Side-chain swaps in an antibody Fv against a bacterial MoaD/ThiS family protein

The site on this MoaD/ThiS family protein posed a problem of polar recognition. It was mostly loop, rich in serine, threonine and charged residues, with few hydrophobic side chains. A binder had to replace the water around those groups with well-placed partners of its own.

Target sequence: MNQSETITITYLNRNGGGFAERVDLVQGTTIGQFLNQRDISVEHFTIRIVRGSQGGFTPSSDEPLQEGDRLSCVPLKIEGAIQA

Starting Fv: VH: QVQLQQSDAELVKPGASVKISCKASGYTFTDAAMHWVKQKPEQGLEWIGYIDPEDDQTKYNEKFKGKATLTADKSSSTAYMQLNSLTSEDSAVYFCKMLPSSYWGQGTTLTVSS VL: DIVMTQSQKFMSTSLGNRVSVTCKASQNVLKFLAWFQQKPGQSPKTLIYSATKRHSGVPDRFTGSGSGTDFTLTINNVQSEDLAEYFCQQSYGIPYTFGGGTKLEIK

All structures and binding effects were predicted by computer, and none was measured. Each variant was built on, and compared with, the best design so far, called the template. Binder residues are marked VH or VL and numbered sequentially along each chain, not by an antibody scheme; unmarked residues belong to the target.

Variant 1. As I read the prediction, VH Asp52Glu was a loss for binding. The aspartate, in CDR-H2, formed a salt bridge with Arg48 and a hydrogen bond with Thr58. Glutamate kept both and added packing against Thr58, so the contacts did not explain the loss. The longer, more flexible side chain may have cost more to hold in place.

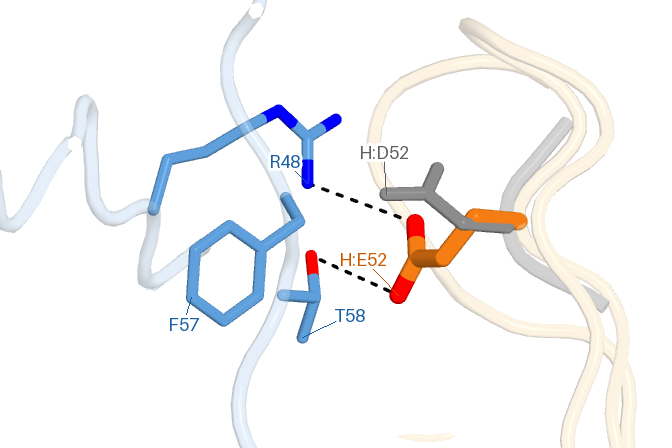
VH Asp52Glu near Arg48, Phe57 and Thr58, with the old side chain gray, the new one orange and target residues blue. Each close-up shows one of several predicted models, with close polar atoms joined by dashes; some don't hold up in repeat predictions, and the text doesn't count them.

Variant 2. VL Leu30Phe/Tyr96Phe was predicted to make the binder far less potent than the template. VL Leu30, in CDR-L1, had rested against helical Gly32 and Gln33, while VL Tyr96, in CDR-L3, grazed Ser60 and Ser61. The variant could not be placed reliably on the target. Either the added bulk or the missing hydroxyl could have been responsible.

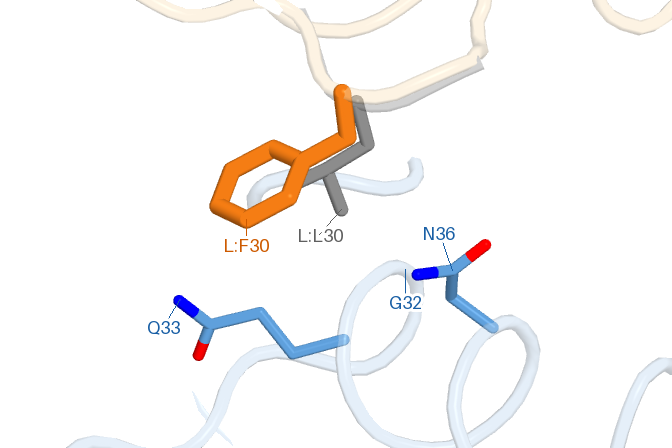
VL Leu30Phe laid onto the template's pose, beside Gly32, Gln33 and Asn36.

Variant 3. Introducing VL Lys31Leu/Lys53Ser sharply decreased the computed affinity. VL Lys31 had formed a salt bridge with Asp39, and VL Lys53, in CDR-L2, had only brushed Ser41. No dependable complex emerged. Leucine cannot pair with a carboxylate, which made it the likelier culprit, though the swaps were not separated.

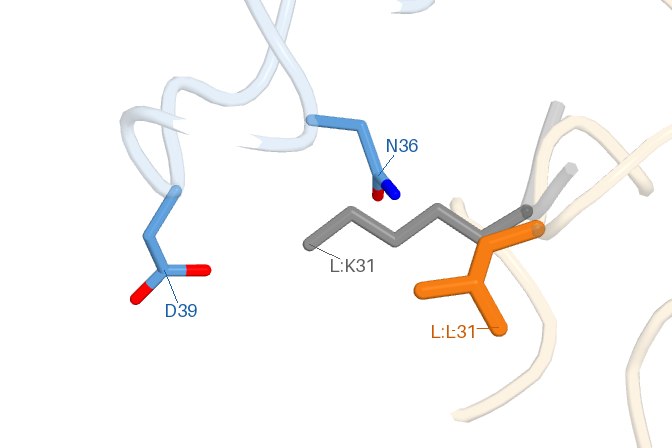
VL Lys31Leu laid onto the template's pose, near Asn36 and Asp39.

Variant 4. With VH Gly26Ile, binding was expected to be much poorer. This CDR-H1 glycine had made a backbone-to-backbone hydrogen bond with Glu79, and without it the binding mode became uncertain. Glycine allows backbone angles that a branched residue resists, so isoleucine may have distorted the turn presenting that bond.

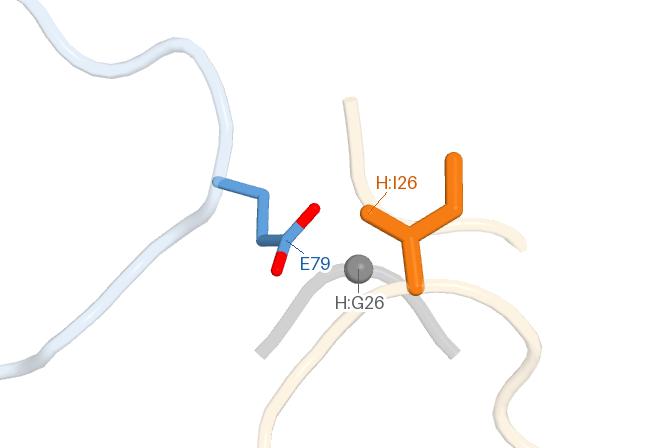
VH Gly26Ile beside Glu79.

Variant 5. I read VL Leu30His as a large predicted loss. Leucine had offered Gly32 and Gln33 a nonpolar surface, and the histidine variant found no convincing fit. A flat, polar ring probably suited this stretch of helix less well than an aliphatic chain.

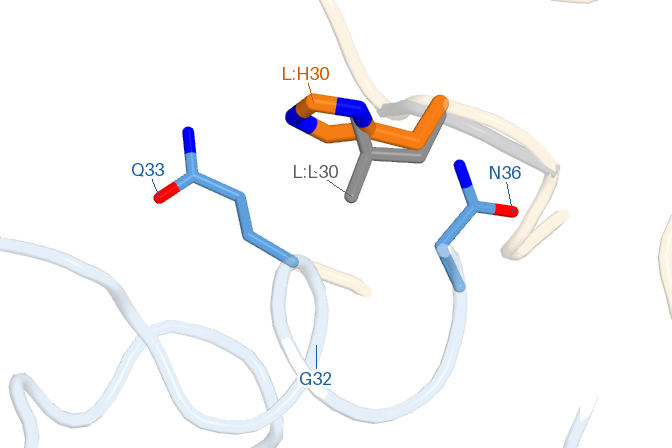
VL Leu30His laid onto the template's pose, beside Gly32, Gln33 and Asn36.

Variant 6. VH Leu99Ile with VL Tyr96Thr left the modelled binder far less potent. VH Leu99, in CDR-H3, had lain at the edge of Glu43, and VL Tyr96 at the edge of Ser60 and Ser61. Such light contacts did not explain why the pose became unreliable. One or both residues may have supported the loops where VH meets VL.

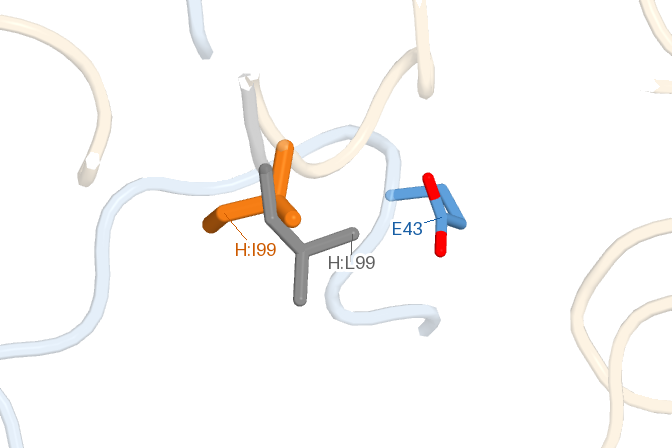
VH Leu99Ile laid onto the template's pose, near Glu43.

Variant 7. Introducing VH Tyr27Ser with VL Phe32Leu greatly lowered the predicted affinity. VH Tyr27 had skimmed Lys77, Ile78 and Glu79, whereas VL Phe32 packed against Gly32, Val42 and Ser61. With both rings gone, no trustworthy pose remained. Leucine may have underfilled that space, or serine may have loosened CDR-H1.

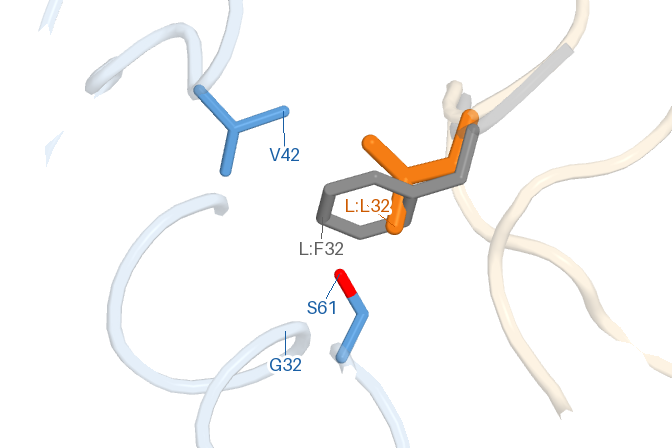
VL Phe32Leu among Gly32, Val42 and Ser61.

Variant 8. Once VL Leu30Asn/Lys31Ile was made, binding was predicted to be far poorer. The swaps put an amide where leucine had covered Gly32 and Gln33, and a hydrocarbon where lysine had paired with Asp39. The complex was left poorly defined. Reversing the nonpolar and polar order of these neighbors plausibly mismatched both.

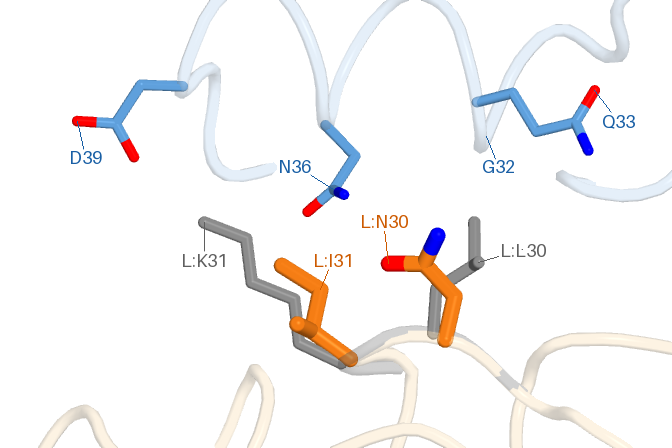
VL Leu30Asn/Lys31Ile laid onto the template's pose, near Gly32, Gln33, Asn36 and Asp39.

Variant 9. To my eye, VL Tyr92Arg was a heavy loss for predicted binding. This CDR-L3 tyrosine had hydrogen-bonded to Thr30, packed against Ser61 and Asp62, and joined backbones with Asp62. Arginine gave no reliable pose despite the nearby acid, suggesting that opposite charge could not replace a fitted ring and hydroxyl.

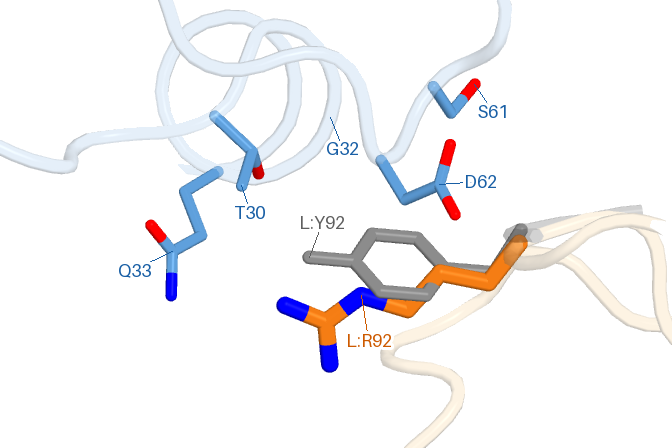
VL Tyr92Arg laid onto the template's pose, near Thr30, Gly32, Gln33, Ser61 and Asp62.

Variant 10. VL Phe32Arg/Tyr92Trp rendered the binder less potent in the prediction. Arginine hydrogen-bonded to the Gly32 backbone and still met Ser61, but gave up the packing on Gly32 and Val42. Tryptophan packed against Gly32, Ser61 and Asp62 and made backbone bonds with the last two, but lost the Thr30 bond. VL Leu30 also left Gly32. These losses apparently outweighed the gains, which included VH Pro100 reaching His44 and VH Ser102 bonding to Glu43.

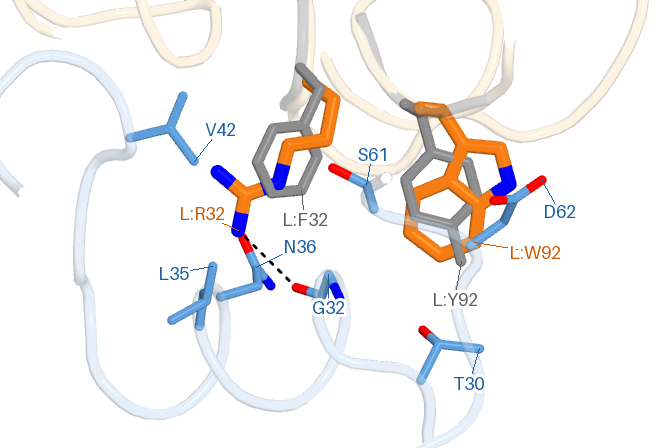
VL Phe32Arg/Tyr92Trp near Thr30, Gly32, Val42, Ser61 and Asp62.

Variant 11. Introducing VL Tyr92Asp cut the computed affinity steeply, and no well-supported pose was found. Aspartate lacked the ring that had covered Ser61 and Asp62 and was probably too short to reach Thr30. Its charge may also have been unwelcome beside Asp62.

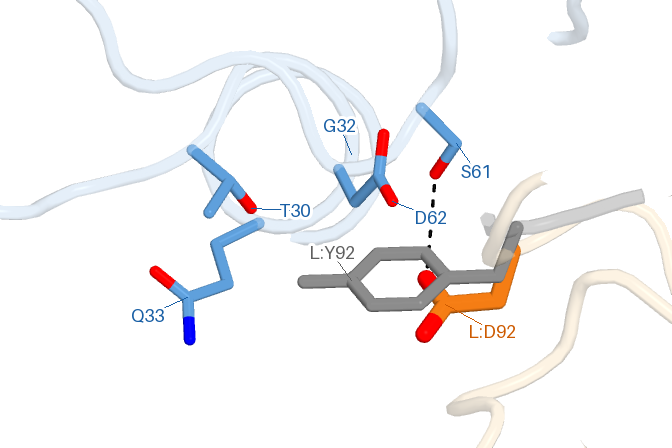
VL Tyr92Asp near Thr30, Gly32, Gln33, Ser61 and Asp62.

Variant 12. With VH Ala32Val and VL Ile94Thr, binding was expected to be better. The CDR-H1 alanine had made no lasting contact, but valine reached Leu76, one of the site's few hydrophobic side chains. In CDR-L3, threonine traded isoleucine's packing on Ser60 for light contact with Ser60 and Asp62, a polar setting that should suit a hydroxyl. VH Pro100 gained Val42 and VH Ser102 bonded to Glu43, while VL Leu30 left Gly32. Neither swap could be credited alone, and both passed into the new template.

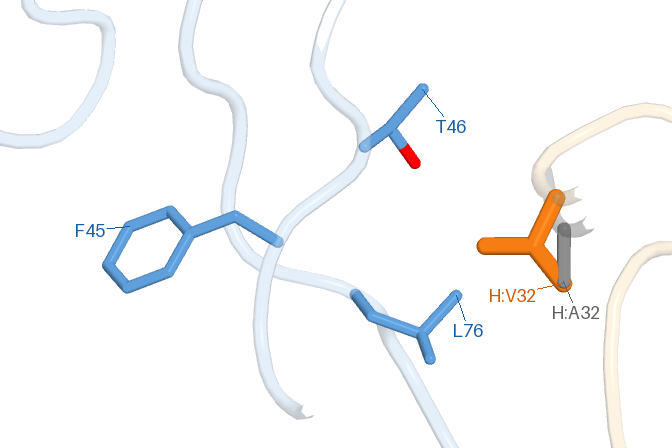
VH Ala32Val near Phe45, Thr46 and Leu76.

Variant 13. I took VH Tyr50Asn with VL Gly93Asp to be a severe predicted loss. In the new template, VH Tyr50 only skirted Thr58, Pro59 and Ser60, and VL Gly93 lay just within reach of Asp62. The variant's placement was uncertain. Removing the ring may have left a gap, or the added acid may have repelled Asp62.

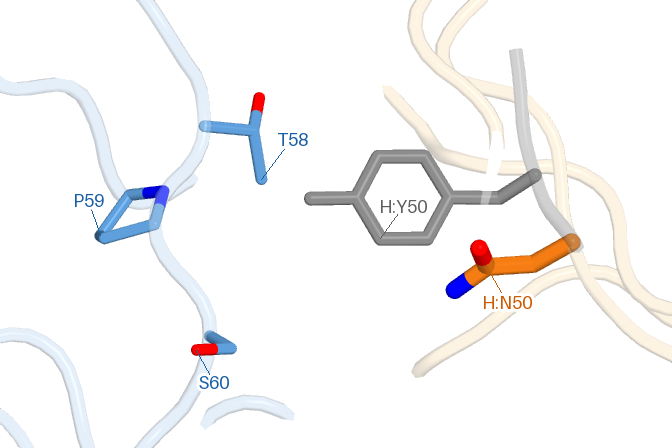
VH Tyr50Asn near Thr58, Pro59 and Ser60.

Variant 14. VH Asp31Asn with VL Ser91Glu was computed to make the binder much less potent. VH Asp31 had packed against Leu76 and bonded to Thr46 through its backbone, while VL Ser91 sat lightly against Ser61. No credible pose resulted. Asparagine could in principle have kept both contacts, so I suspected the larger, charged glutamate, though it was never tested alone.

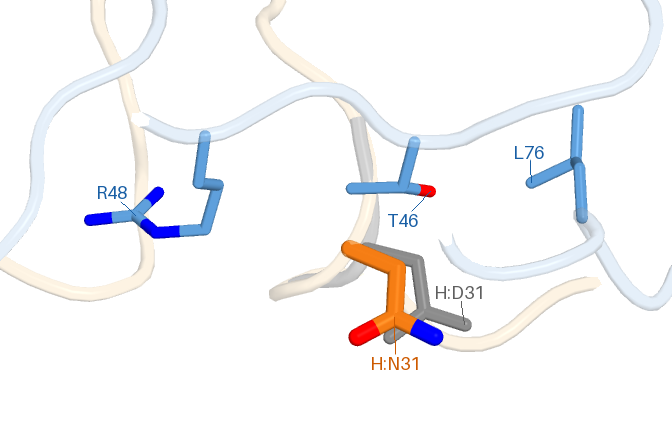
VH Asp31Asn near Thr46, Arg48 and Leu76.

Variant 15. Introducing VH Asp55Ser greatly increased the predicted affinity. Both residues made only glancing contact with Gly56, and the new interactions lay elsewhere in CDR-H2. VH Tyr50 packed against Thr58 and hydrogen-bonded to the Ser60 backbone, and VH Gln57 bonded to the Thr58 backbone. Removing an unpaired charge from a loop crowded with acids may have let it settle closer. This variant became the template.

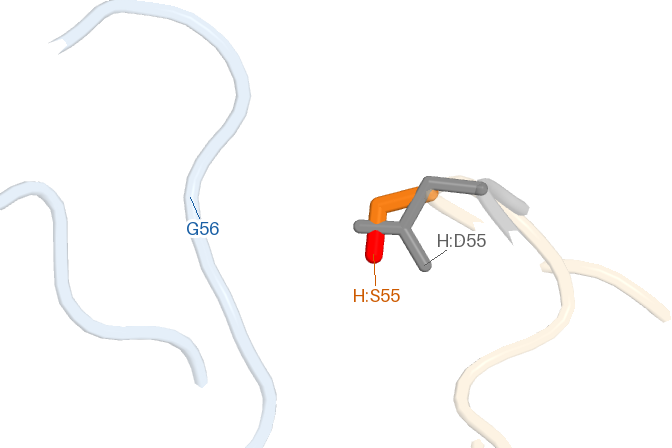
VH Asp55Ser beside Gly56.

Variant 16. When VL Tyr92Asp was made on this template, binding was predicted to be much poorer. This time the contacts could be read: aspartate held just a backbone bond to Ser61, losing the bonds to Thr30 and Asp62 and the packing on Gly32, Ser61 and Asp62. VH Asp31 also left Leu76. VL Lys31 regained Asp39, VL Phe32 met Asn36 and VL Thr94 bonded to Asp62, but these evidently could not replace the tyrosine.

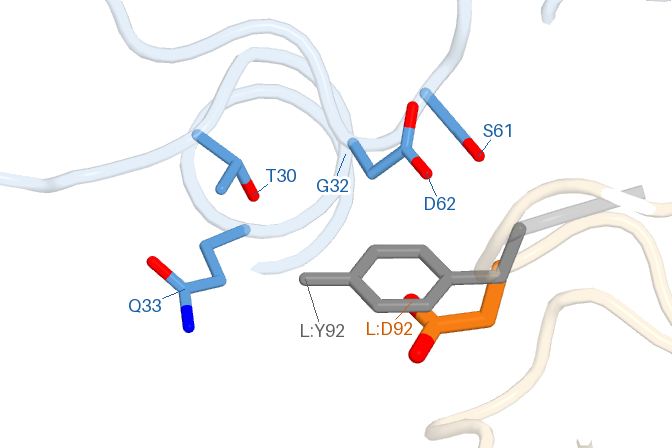
VL Tyr92Asp near Thr30, Gly32, Gln33, Ser61 and Asp62.

Variant 17. In my reading, VH Asp52Lys was a major loss for modelled binding. Lysine kept the packing on Thr58 and the bond to its backbone, but lost the bond to its side chain and the Arg48 salt bridge. VH Glu54 paired with Arg48 instead, yet VH Thr30, VH Asp31 and VH Tyr50 lost contacts with Arg48, Leu76 and Thr58, respectively. Together with the glutamate result, this suggested that both charge and length mattered here.

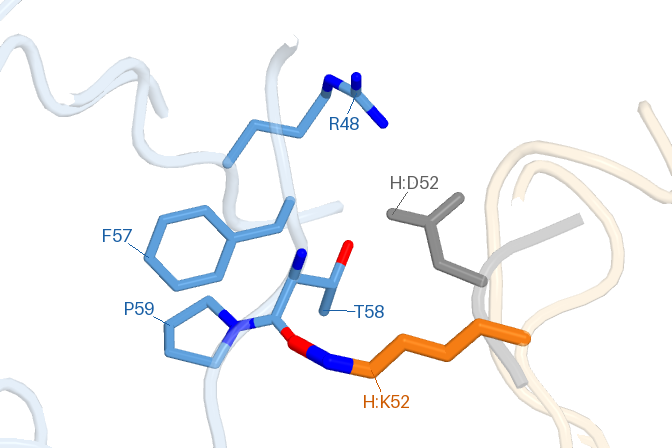
VH Asp52Lys near Arg48, Phe57, Thr58 and Pro59.

Variant 18. VL Lys53Asn was predicted to leave the binder about as potent as the template. Lysine had been only marginally near Asp39 and Ser41, and asparagine made no persistent contact. VH Val2 also slipped off Ile78. The lysine's charge seemed to contribute little, and the swap was not carried forward.

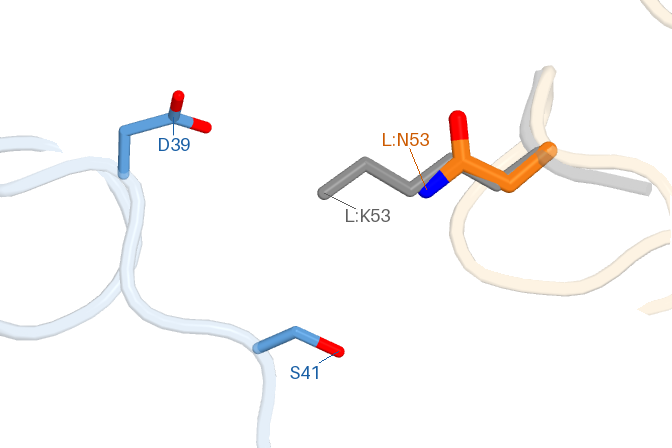
VL Lys53Asn near Asp39 and Ser41.

The best design was variant 15, carrying VH Ala32Val/Asp55Ser and VL Ile94Thr. It was predicted to bind far better than the starting Fv, with a confidently modelled interface.

Final Fv: VH: QVQLQQSDAELVKPGASVKISCKASGYTFTDVAMHWVKQKPEQGLEWIGYIDPESDQTKYNEKFKGKATLTADKSSSTAYMQLNSLTSEDSAVYFCKMLPSSYWGQGTTLTVSS VL: DIVMTQSQKFMSTSLGNRVSVTCKASQNVLKFLAWFQQKPGQSPKTLIYSATKRHSGVPDRFTGSGSGTDFTLTINNVQSEDLAEYFCQQSYGTPYTFGGGTKLEIK

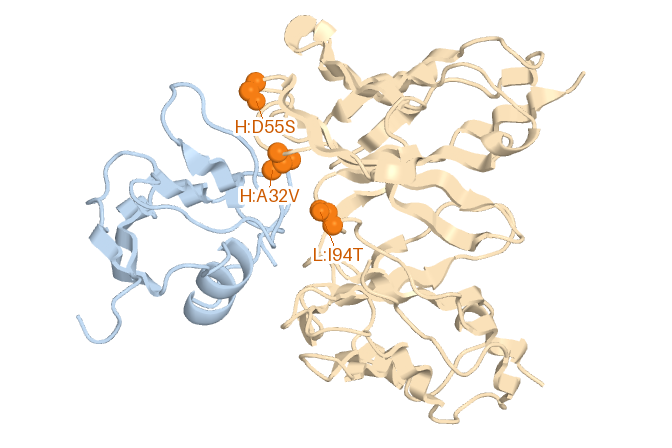
The whole final complex, with the target pale blue, the binder pale orange and the side chains that differ from the start as orange spheres.

The predictions favored a short acid at VH 52, facing Arg48 and Thr58, and a tyrosine at VL 92, spanning Thr30, Gly32, Ser61 and Asp62. They also favored glycine at VH 26 for the backbone bond to Glu79, leucine at VL 30 against the helix, and a small, neutral serine at VH 55, which let neighboring residues engage Thr58 and Ser60 in the model. CDR-H3 gathered around Glu43, with VH Ser101 and VH Ser102 supplying hydrogen bonds, although no swap tested them.

Support was less direct for valine at VH 32 against Leu76, threonine at VL 94 beside Asp62, and the rings at VH 50, VL 32 and VL 96, since these changed only in pairs. The same held for VL Lys31, whose salt bridge was absent from the final model. The predictions argued against lengthening or reversing the acid at Arg48, putting either charge in place of VL Tyr92, and adding bulk at VH 26. On this polar site, they favored side chains of the right size and shape, with charge placed where it had a well-fitted partner.